# Refining a minibinder against universal stress protein UspA

The starting design was an 84-residue minibinder modelled with its first strand paired along a strand of its target, the universal stress protein UspA from Coriobacteriia.

Target sequence: MLYDNIMVPFDGSDSAAAALAEAIRFAKDDPGLTLRIVQIINTEDMVIAKLKSEGPVDTAVPEGMREAFEEVTALASERLHEQIDEMLAGLMNKIVIELLEETNPGSQIVSYAHENNCDLIIMGSRGLGALRGILGSVSNYVLREANVPVLVVKAAE

Starting design: GKRPFNAALFSDGELIAVLFEDDDDDDDDDDENYLNYYLTPDGEYYVARPGDDEATPVTPDDDVLAAFAAAREKFEESGLWDLV

Predicted starting complex, target first:
């Protein structure tokens, strides 16, 4: 098999789901393939919203901030598994699911692929009307900066 | 073609090539100097600049033609083309 360590960036979008479905098709054909599903989240807005909803908070108490971060992260992990667990059912492959915090998703995708010796990135794109599948800013960054092959999966539309 | 480029394959057989405009005489803008070229399965070429919302038709020059020929060969040899 030419590819055995595949990264799938996942953001919950329809195009990311299409990319994951394509990667699962590869994985079903090769049980030795490792599938890495990586969601990059920005928890800043989620933590801010949580803290506002709890009423006044003493920002000099670091324990409250840590609890807010832990709760937001746990919710994000739960959401991710709700979205993908059925899709992954029955796979015999090694599956790695990662939730990473970063404000620059493209840079983190490239860094993760390098650090984990991924040999293919499968990711979604945005379709624009009837013309063609124009890459989104994250996918464009990854294409420009990645040192491994990139397969872009077009969402149905 | 000696012009640096990266390429990716779409799941429908379309290709994209990012050509870097690394002209030795142009030295001010070293991280934004690229163009995205698209080659449709029907053989039509399009180009988009960074920040564009839409790609527009283009007649490819020799560098663009060479980039897509190399990209196609690369994806055929790696077996990725056969998977789409």
């Amino acid at each position: 098999m030419l590819y055995d360590n595949i990264m799938v960036p996942f953001d919950g979008s329809d195009s990311a789901a299409a990319a994951l479905a394509e990667a699962i098709r590869f994985a079903k054909d090769d049980p030795g393939l490792t599938l890495r599903i990586v969601q990059i989240i920005n928890t800043e807005d989620m933590v801010i919203a949580k803290l506002k909803s709890e009423g006044p908070v003493d920002t000099a108490v670091p324990e409250g901030m840590r609890e807010a971060f832990e709760e937001v992260t746990a919710l994000a992990s739960e959401r991710l598994h709700e979205q993908i667990d059925e899709m992954l059912a029955g796979l015999m492959n090694k599956i790695v699911i990662e939730l990473l915090e970063e404000t620059n998703p493209g840079s983190q995708i490239v860094s993760y692929a390098h650090e984990n010796n991924c040999d293919l990135i499968i990711m979604g794109s945005r379709g624009l009307g009837a013309l063609r599948g124009i890459l989104g800013s994250v996918s464009n960054y990854v294409l420009r900066e990645a040192n491994v092959p990139v397969l872009v999966v077009k969402a149905a539309e | 073609g000696k012009r640096p480029f990266n390429a990716a394959l779409f799941s429908d057989g379309e290709l994209i090539a990012v050509l870097f405009e690394d002209d030795d005489d142009d030295d001010d803008d070293d991280d934004e100097n690229y163009l995205n070229y698209y080659l449709t399965p029907d053989g039509e070429y399009y180009v988009a600049r960074p920040g564009d919302d839409e790609a527009t038709p283009v007649t490819p020059d020799d560098d663009v033609l060479a980039a897509f020929a190399a990209a196609r060969e690369k994806f055929e040899e790696s077996g990725l083309w056969d998977l789409v």

Binder L9 and S11 made backbone hydrogen bonds to the target strand carrying V150 and V152. Binder A8, F10, I16 and V18 covered a largely nonpolar surface around target L135 and L143, while binder D12 and E14 formed salt bridges with target K154. Near the binder's C terminus, L80 rested against target Y3, F26, L120 and L151.

All structures and changes in binding described here were computed, not measured. Each candidate was compared with the parent sequence, the best design up to that point, and only adopted mutations were carried forward. Residues belong to the binder unless assigned to the target.

## 1. L9E and D12L

L9 lay against target L151 within the strand pairing, and loop residue D12 formed a salt bridge with target K154. Predicted affinity decreased sharply, and no reliable binding arrangement emerged. A charge on the nonpolar strand surface and the removal of a salt bridge were both plausible causes.

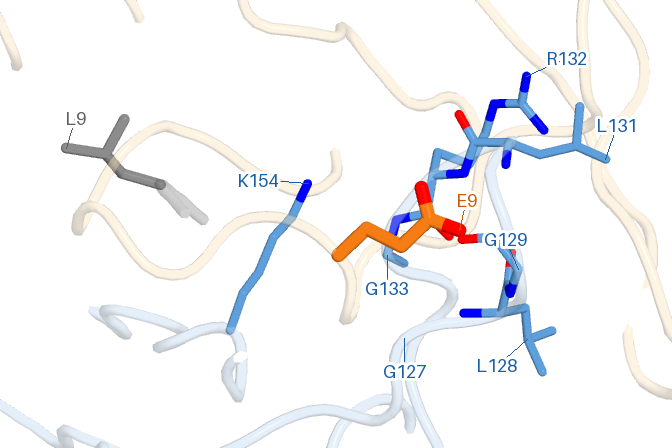
L9E overlaid on the parent pose near target L128, R132 and K154, with the old side chain gray, the new one orange and target residues blue. The close-ups each come from a single predicted structure, whose polar contacts are dashed; some don't hold up in repeat predictions, and the text doesn't count them.

## 2. D53E and G79A

Both positions lay in loops, D53 grazing target I134 and G79 grazing target L2. The pair decreased predicted affinity. E53 remained peripheral and A79 made fuller contact with target L2, so the contacts did not explain the loss. The loop may have needed glycine's backbone freedom.

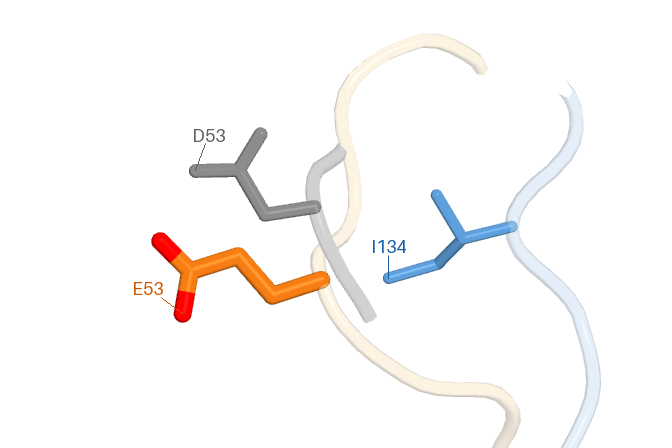
D53E beside target I134.

## 3. I16V and S78D

I16, in the second strand, contacted target L135 and L143, and S78, in the helix, hydrogen-bonded to target Y3. Predicted affinity increased, and this candidate became the parent sequence.

The smaller V16 kept both nonpolar contacts, while D78 only brushed target L2, Y3 and P149. Elsewhere, Y38 gained a hydrogen bond to the backbone of target L135. The binder may have settled more favorably, but neither mutation could be credited alone.

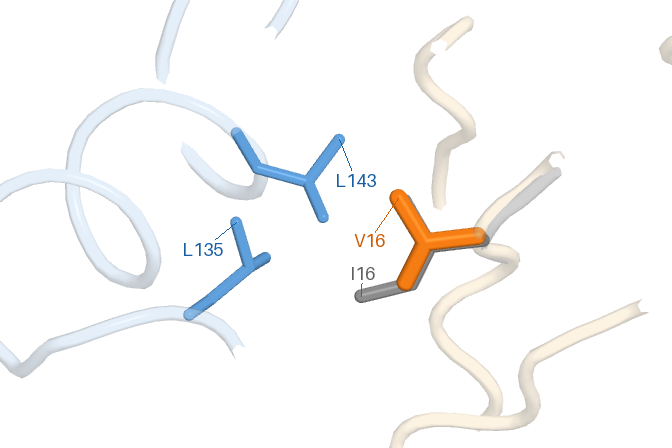
I16V with target L135 and L143.

## 4. D78Y and L80V

D78 sat at the rim of the interface, whereas L80 filled the patch formed by target Y3, F26, L120 and L151. A large decrease in predicted affinity followed, leaving no dependable model of the complex. Valine may have been too short for the patch, or tyrosine too bulky for the rim.

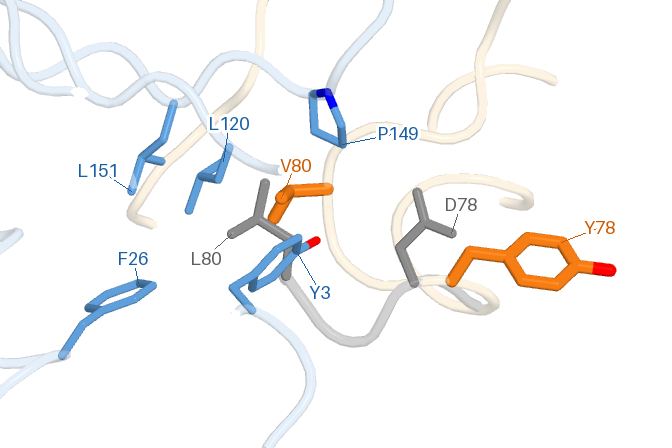
L80V and D78Y overlaid on the parent pose, with target Y3, F26, L120, P149 and L151.

## 5. L9F and D53L

The L9 side chain met target L151, and D53 lightly touched target R132 and I134. Predicted affinity decreased greatly. F9 preserved the strand pairing and side-chain contact, but L53 had no lasting partner, and L83 lost its hold on target Y3 and R25. The larger ring may have displaced the binder's tail.

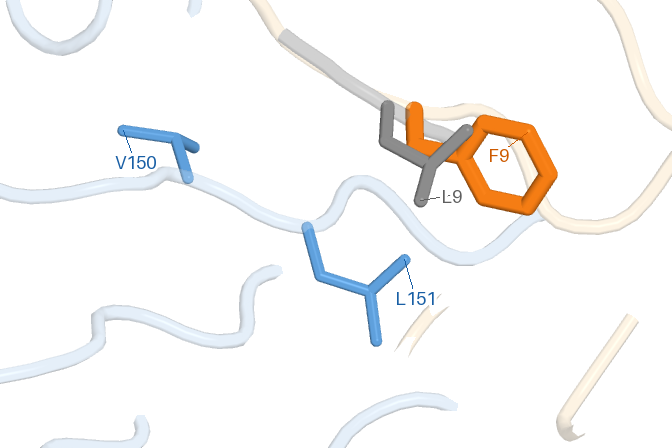
L9F with target V150 and L151.

## 6. Y34Q and V84L

Y34, in the third strand, leaned on target R144, and the terminal V84 on target L151. This candidate showed a decrease in predicted affinity. Q34 kept its partner and added a hydrogen bond to target N140, but L84 scarcely met target L151, and V18 lost contact with target R144. Poorer packing may have outweighed the added hydrogen bonding.

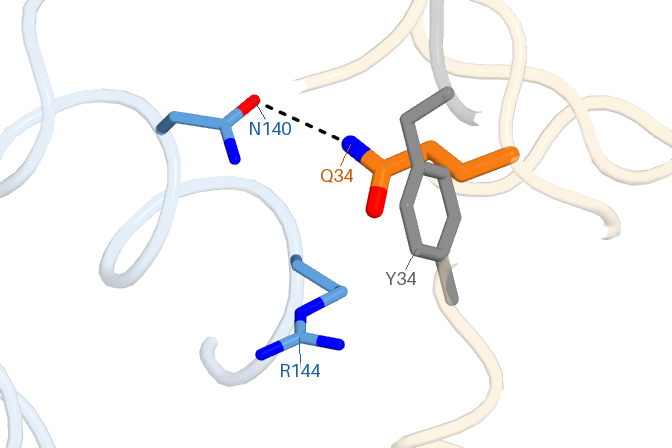
Y34Q with target N140 and R144.

## 7. E54M, A55S and L83V

E54 contacted target R132, and its loop neighbor A55 skimmed target I134. L83 lay against target Y3 and F26, its backbone hydrogen-bonded to target R25. Predicted affinity was essentially unchanged, and the parent sequence was retained.

M54 and S55 made only glancing contacts. V83 still engaged target F26 and R25, suggesting that a smaller nonpolar residue could do most of leucine's work here.

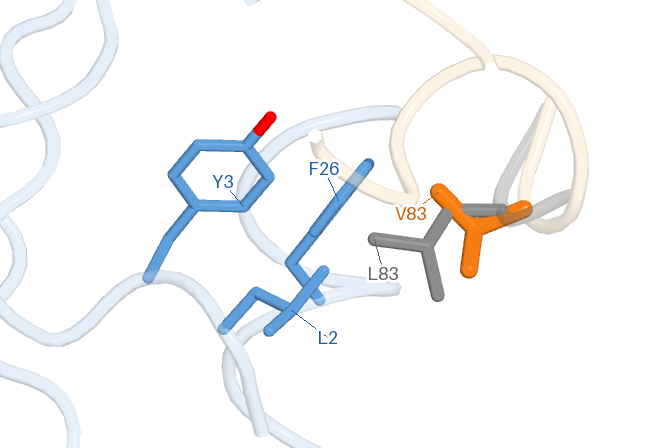
L83V with target L2, Y3 and F26.

## 8. E14Y and D78M

E14, in the second strand, formed a salt bridge with target K154, while D78 made only light rim contacts. Together the mutations decreased predicted affinity. Y14 now rested on target L131, and M78 on target Y3 and P149. The extra nonpolar contact perhaps failed to repay the lost charge pair.

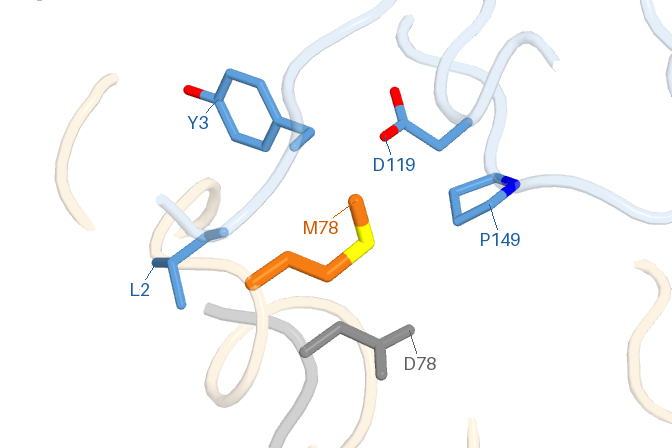
D78M with target L2, Y3, D119 and P149.

## 9. V16P and L80R

V16 covered target L135 and L143, and L80 occupied the patch around target F26. Predicted affinity decreased steeply, and the binder could not be placed with any certainty. Either mutation could have been responsible: proline lacks the amide hydrogen used in strand pairing, and arginine brings charge to an oily surface.

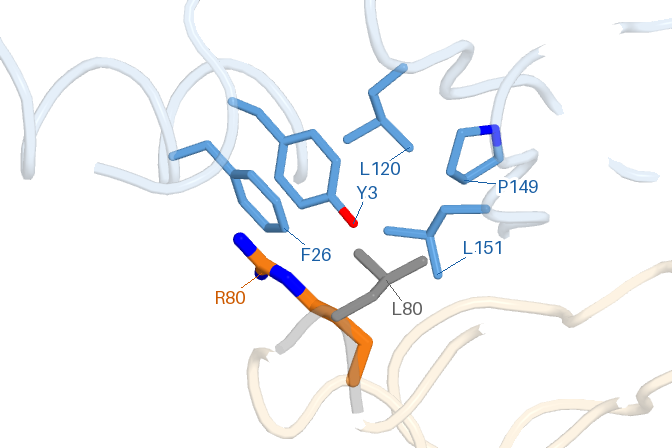
L80R overlaid on the parent pose, with target Y3, F26, L120, P149 and L151.

## 10. F5V and F10Y

In the first strand, F5 contacted target R144, and F10 contacted target L135, V152 and K154. Predicted affinity held about level, so neither mutation was adopted.

Y10 gained a hydrogen bond to the backbone of target G133. However, V5 hardly reached target R144, D12 lost its salt bridge, and V16 and V18 left target L143. Gains and losses may have cancelled.

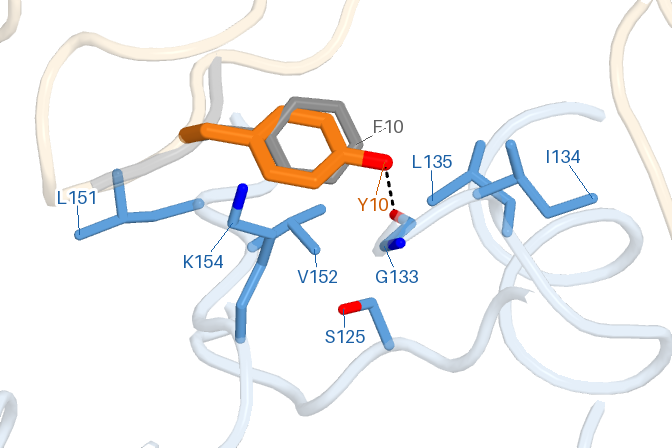
F10Y with target G133, L135, V152 and K154.

## 11. L9A, Y34F and D78G

L9 rested on target L151, Y34 on target R144, and D78 lightly on the rim. The result was a large decrease in predicted affinity. A9 kept the backbone hydrogen bonds but no longer reached target L151, while F34 and G78 made only faint contacts. Strand pairing may have been insufficient without side-chain packing, although glycine could also have loosened the helix.

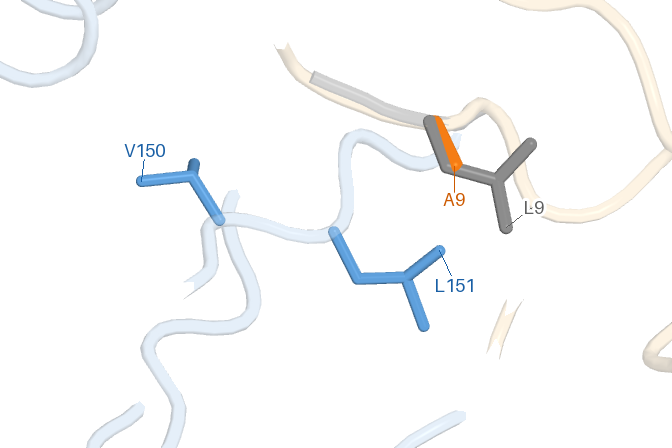
L9A with target V150 and L151.

## 12. F5I and L80A

F5 lay against target R144, and L80 against target Y3, F26, L120 and L151. Predicted affinity decreased markedly. The binder shifted, I5 had no stable partner, and A80 merely brushed target Y3 and F26. Since shrinking F5 had been tolerated in candidate 10, emptying the nonpolar patch was the likelier cause.

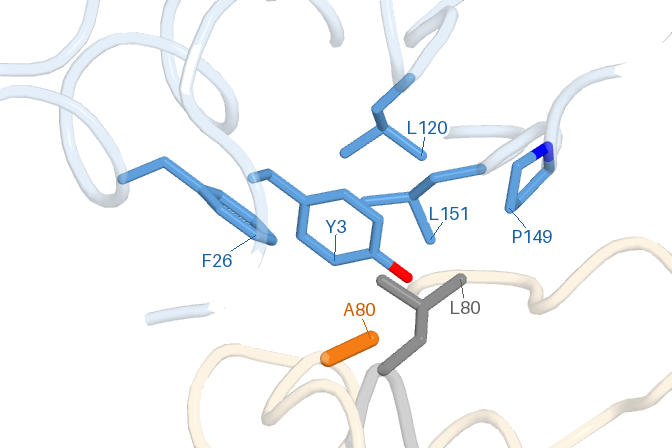
L80A with target Y3, F26, L120, P149 and L151.

## 13. F10Y, F20Y and E73Q

F10 contacted target L135, V152 and K154. Neither F20, in the second strand, nor E73, in the helix, touched the target consistently. Predicted affinity increased, and all three mutations entered the parent sequence.

Y10 again hydrogen-bonded to the backbone of target G133, this time with the contacts of D12, V16 and V18 preserved. Y20 grazed target R144, Q73 stayed clear, and the D78 backbone gained a hydrogen bond to target Y3. The Y10 hydroxyl plausibly helped, but it was never tested alone.

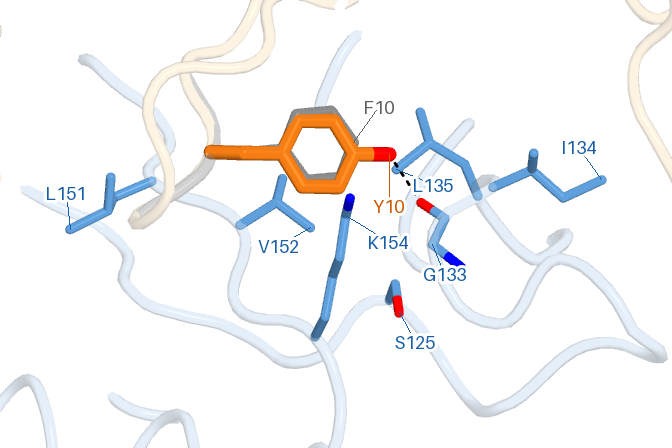
F10Y with target G133, I134, L135, V152 and K154.

## 14. S11A and E54D

S11, just beyond the first strand, touched target E22 and shared a backbone hydrogen bond with target V152. E54 skimmed target I134. Predicted affinity decreased strongly.

A11 kept both interactions and D54 gained a salt bridge with target R132, although N6 lost its packing against target R144. These contacts did not account for so large a loss.

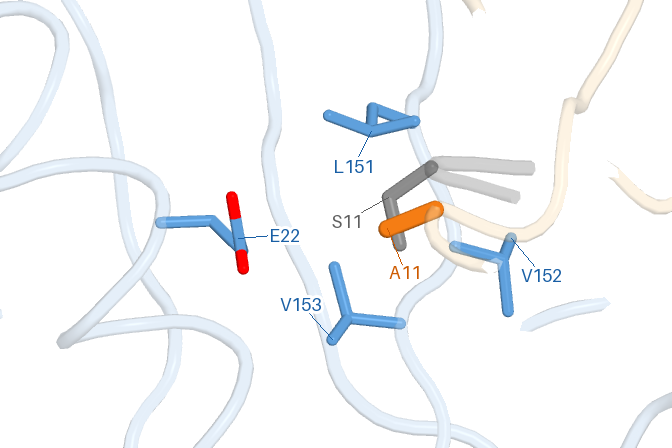
S11A with target E22, L151, V152 and V153.

## 15. Y10D and E32S

Y10 hydrogen-bonded to target G133 and lay against target V152 and K154. Loop residue E32 sat near the like charge of target E145. Predicted affinity decreased severely, with no trustworthy bound structure. Removing a repulsion would ordinarily help, so replacing the aromatic ring with a short, charged group was the more probable cause.

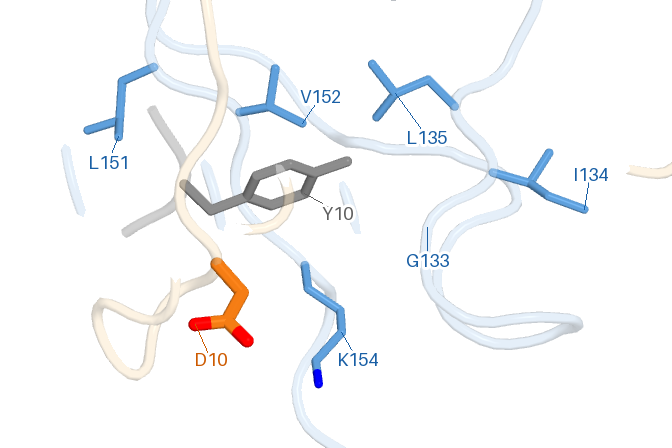
Y10D overlaid on the parent pose, with target G133, L135, V152 and K154.

## 16. A8I and L83E

A8, in the first strand, faced target V150, while L83 engaged target Y3, R25 and F26. These mutations greatly decreased predicted affinity.

I8 additionally reached target L135, L143 and V152, but Y10 lost its hydrogen bond and V16 left target L143, suggesting crowding. E83 gave up leucine's contacts and approached the like charge of target E22. The two effects could not be separated.

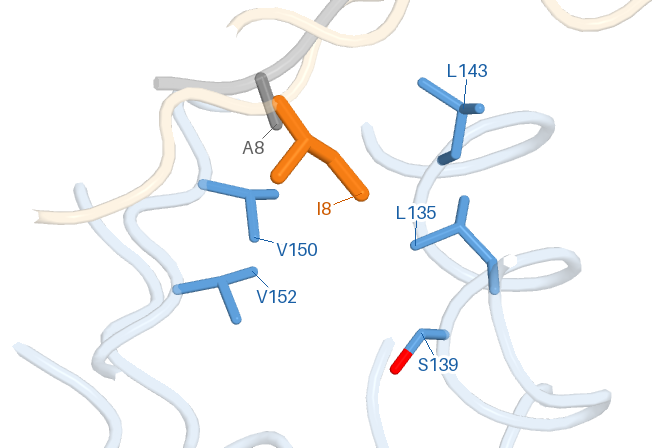
A8I with target L135, S139, L143, V150 and V152.

## 17. A17V, G51D and E54D

A17, in the second strand, and G51, in a loop, had no persistent target contact, and E54 just reached target I134. Predicted affinity showed no appreciable change, and the parent sequence stood.

All three positions remained peripheral, which probably explained their tolerance. That E54D was accommodated here pointed tentatively to S11A as the cause of the loss in candidate 14.

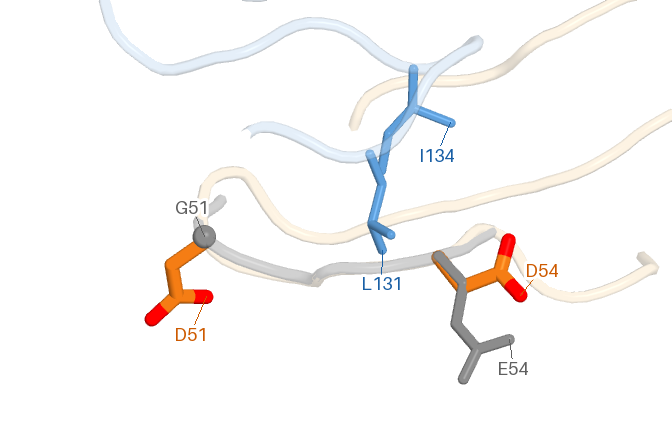
E54D and G51D with target L131 and I134.

## The final design

Candidate 13 was the best overall. It carried F10Y, I16V, F20Y, E73Q and S78D, and its predicted affinity was far higher than that of the starting design.

Final sequence: GKRPFNAALYSDGELVAVLYEDDDDDDDDDDENYLNYYLTPDGEYYVARPGDDEATPVTPDDDVLAAFAAARQKFEEDGLWDLV

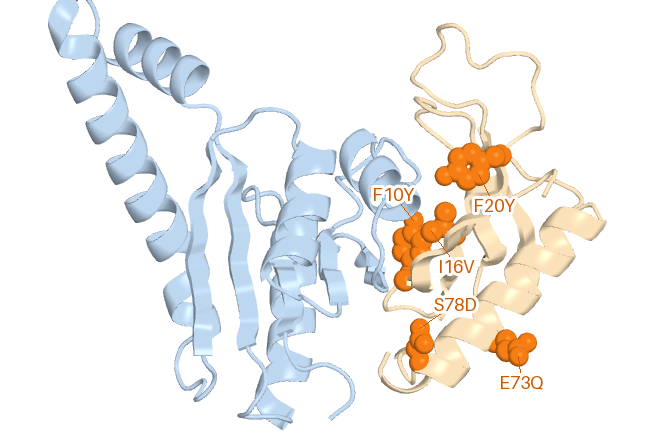
The final complex, with the target pale blue, the binder pale orange and side chains that differ from the start as orange spheres.

## What this target wants from a binder

The predictions favored a binder strand paired with target V150 and V152 and supported by closely fitting side chains: a small alanine at position 8, leucine at 9, an aromatic ring at 10 and probably serine at 11. Tyrosine at 10 could also reach the backbone of target G133. Because mutations were always combined, these preferences remained inferences.

They also favored a second nonpolar anchor, with L80 on the patch around target Y3 and F26 and leucine or valine at 83. Around these anchors, V16 and V18 covered target L143, Y34 and Y38 combined packing with hydrogen bonds, and the acidic D12 and E14 paired with target K154.

The predictions argued against charge at positions 9, 10, 80 and 83, proline in the second strand, shrinking L80, enlarging A8 and resizing L9 in either direction. Added contacts often came with lower predicted affinity, so preserving the fit of both anchors appeared to matter more than touching more of the target.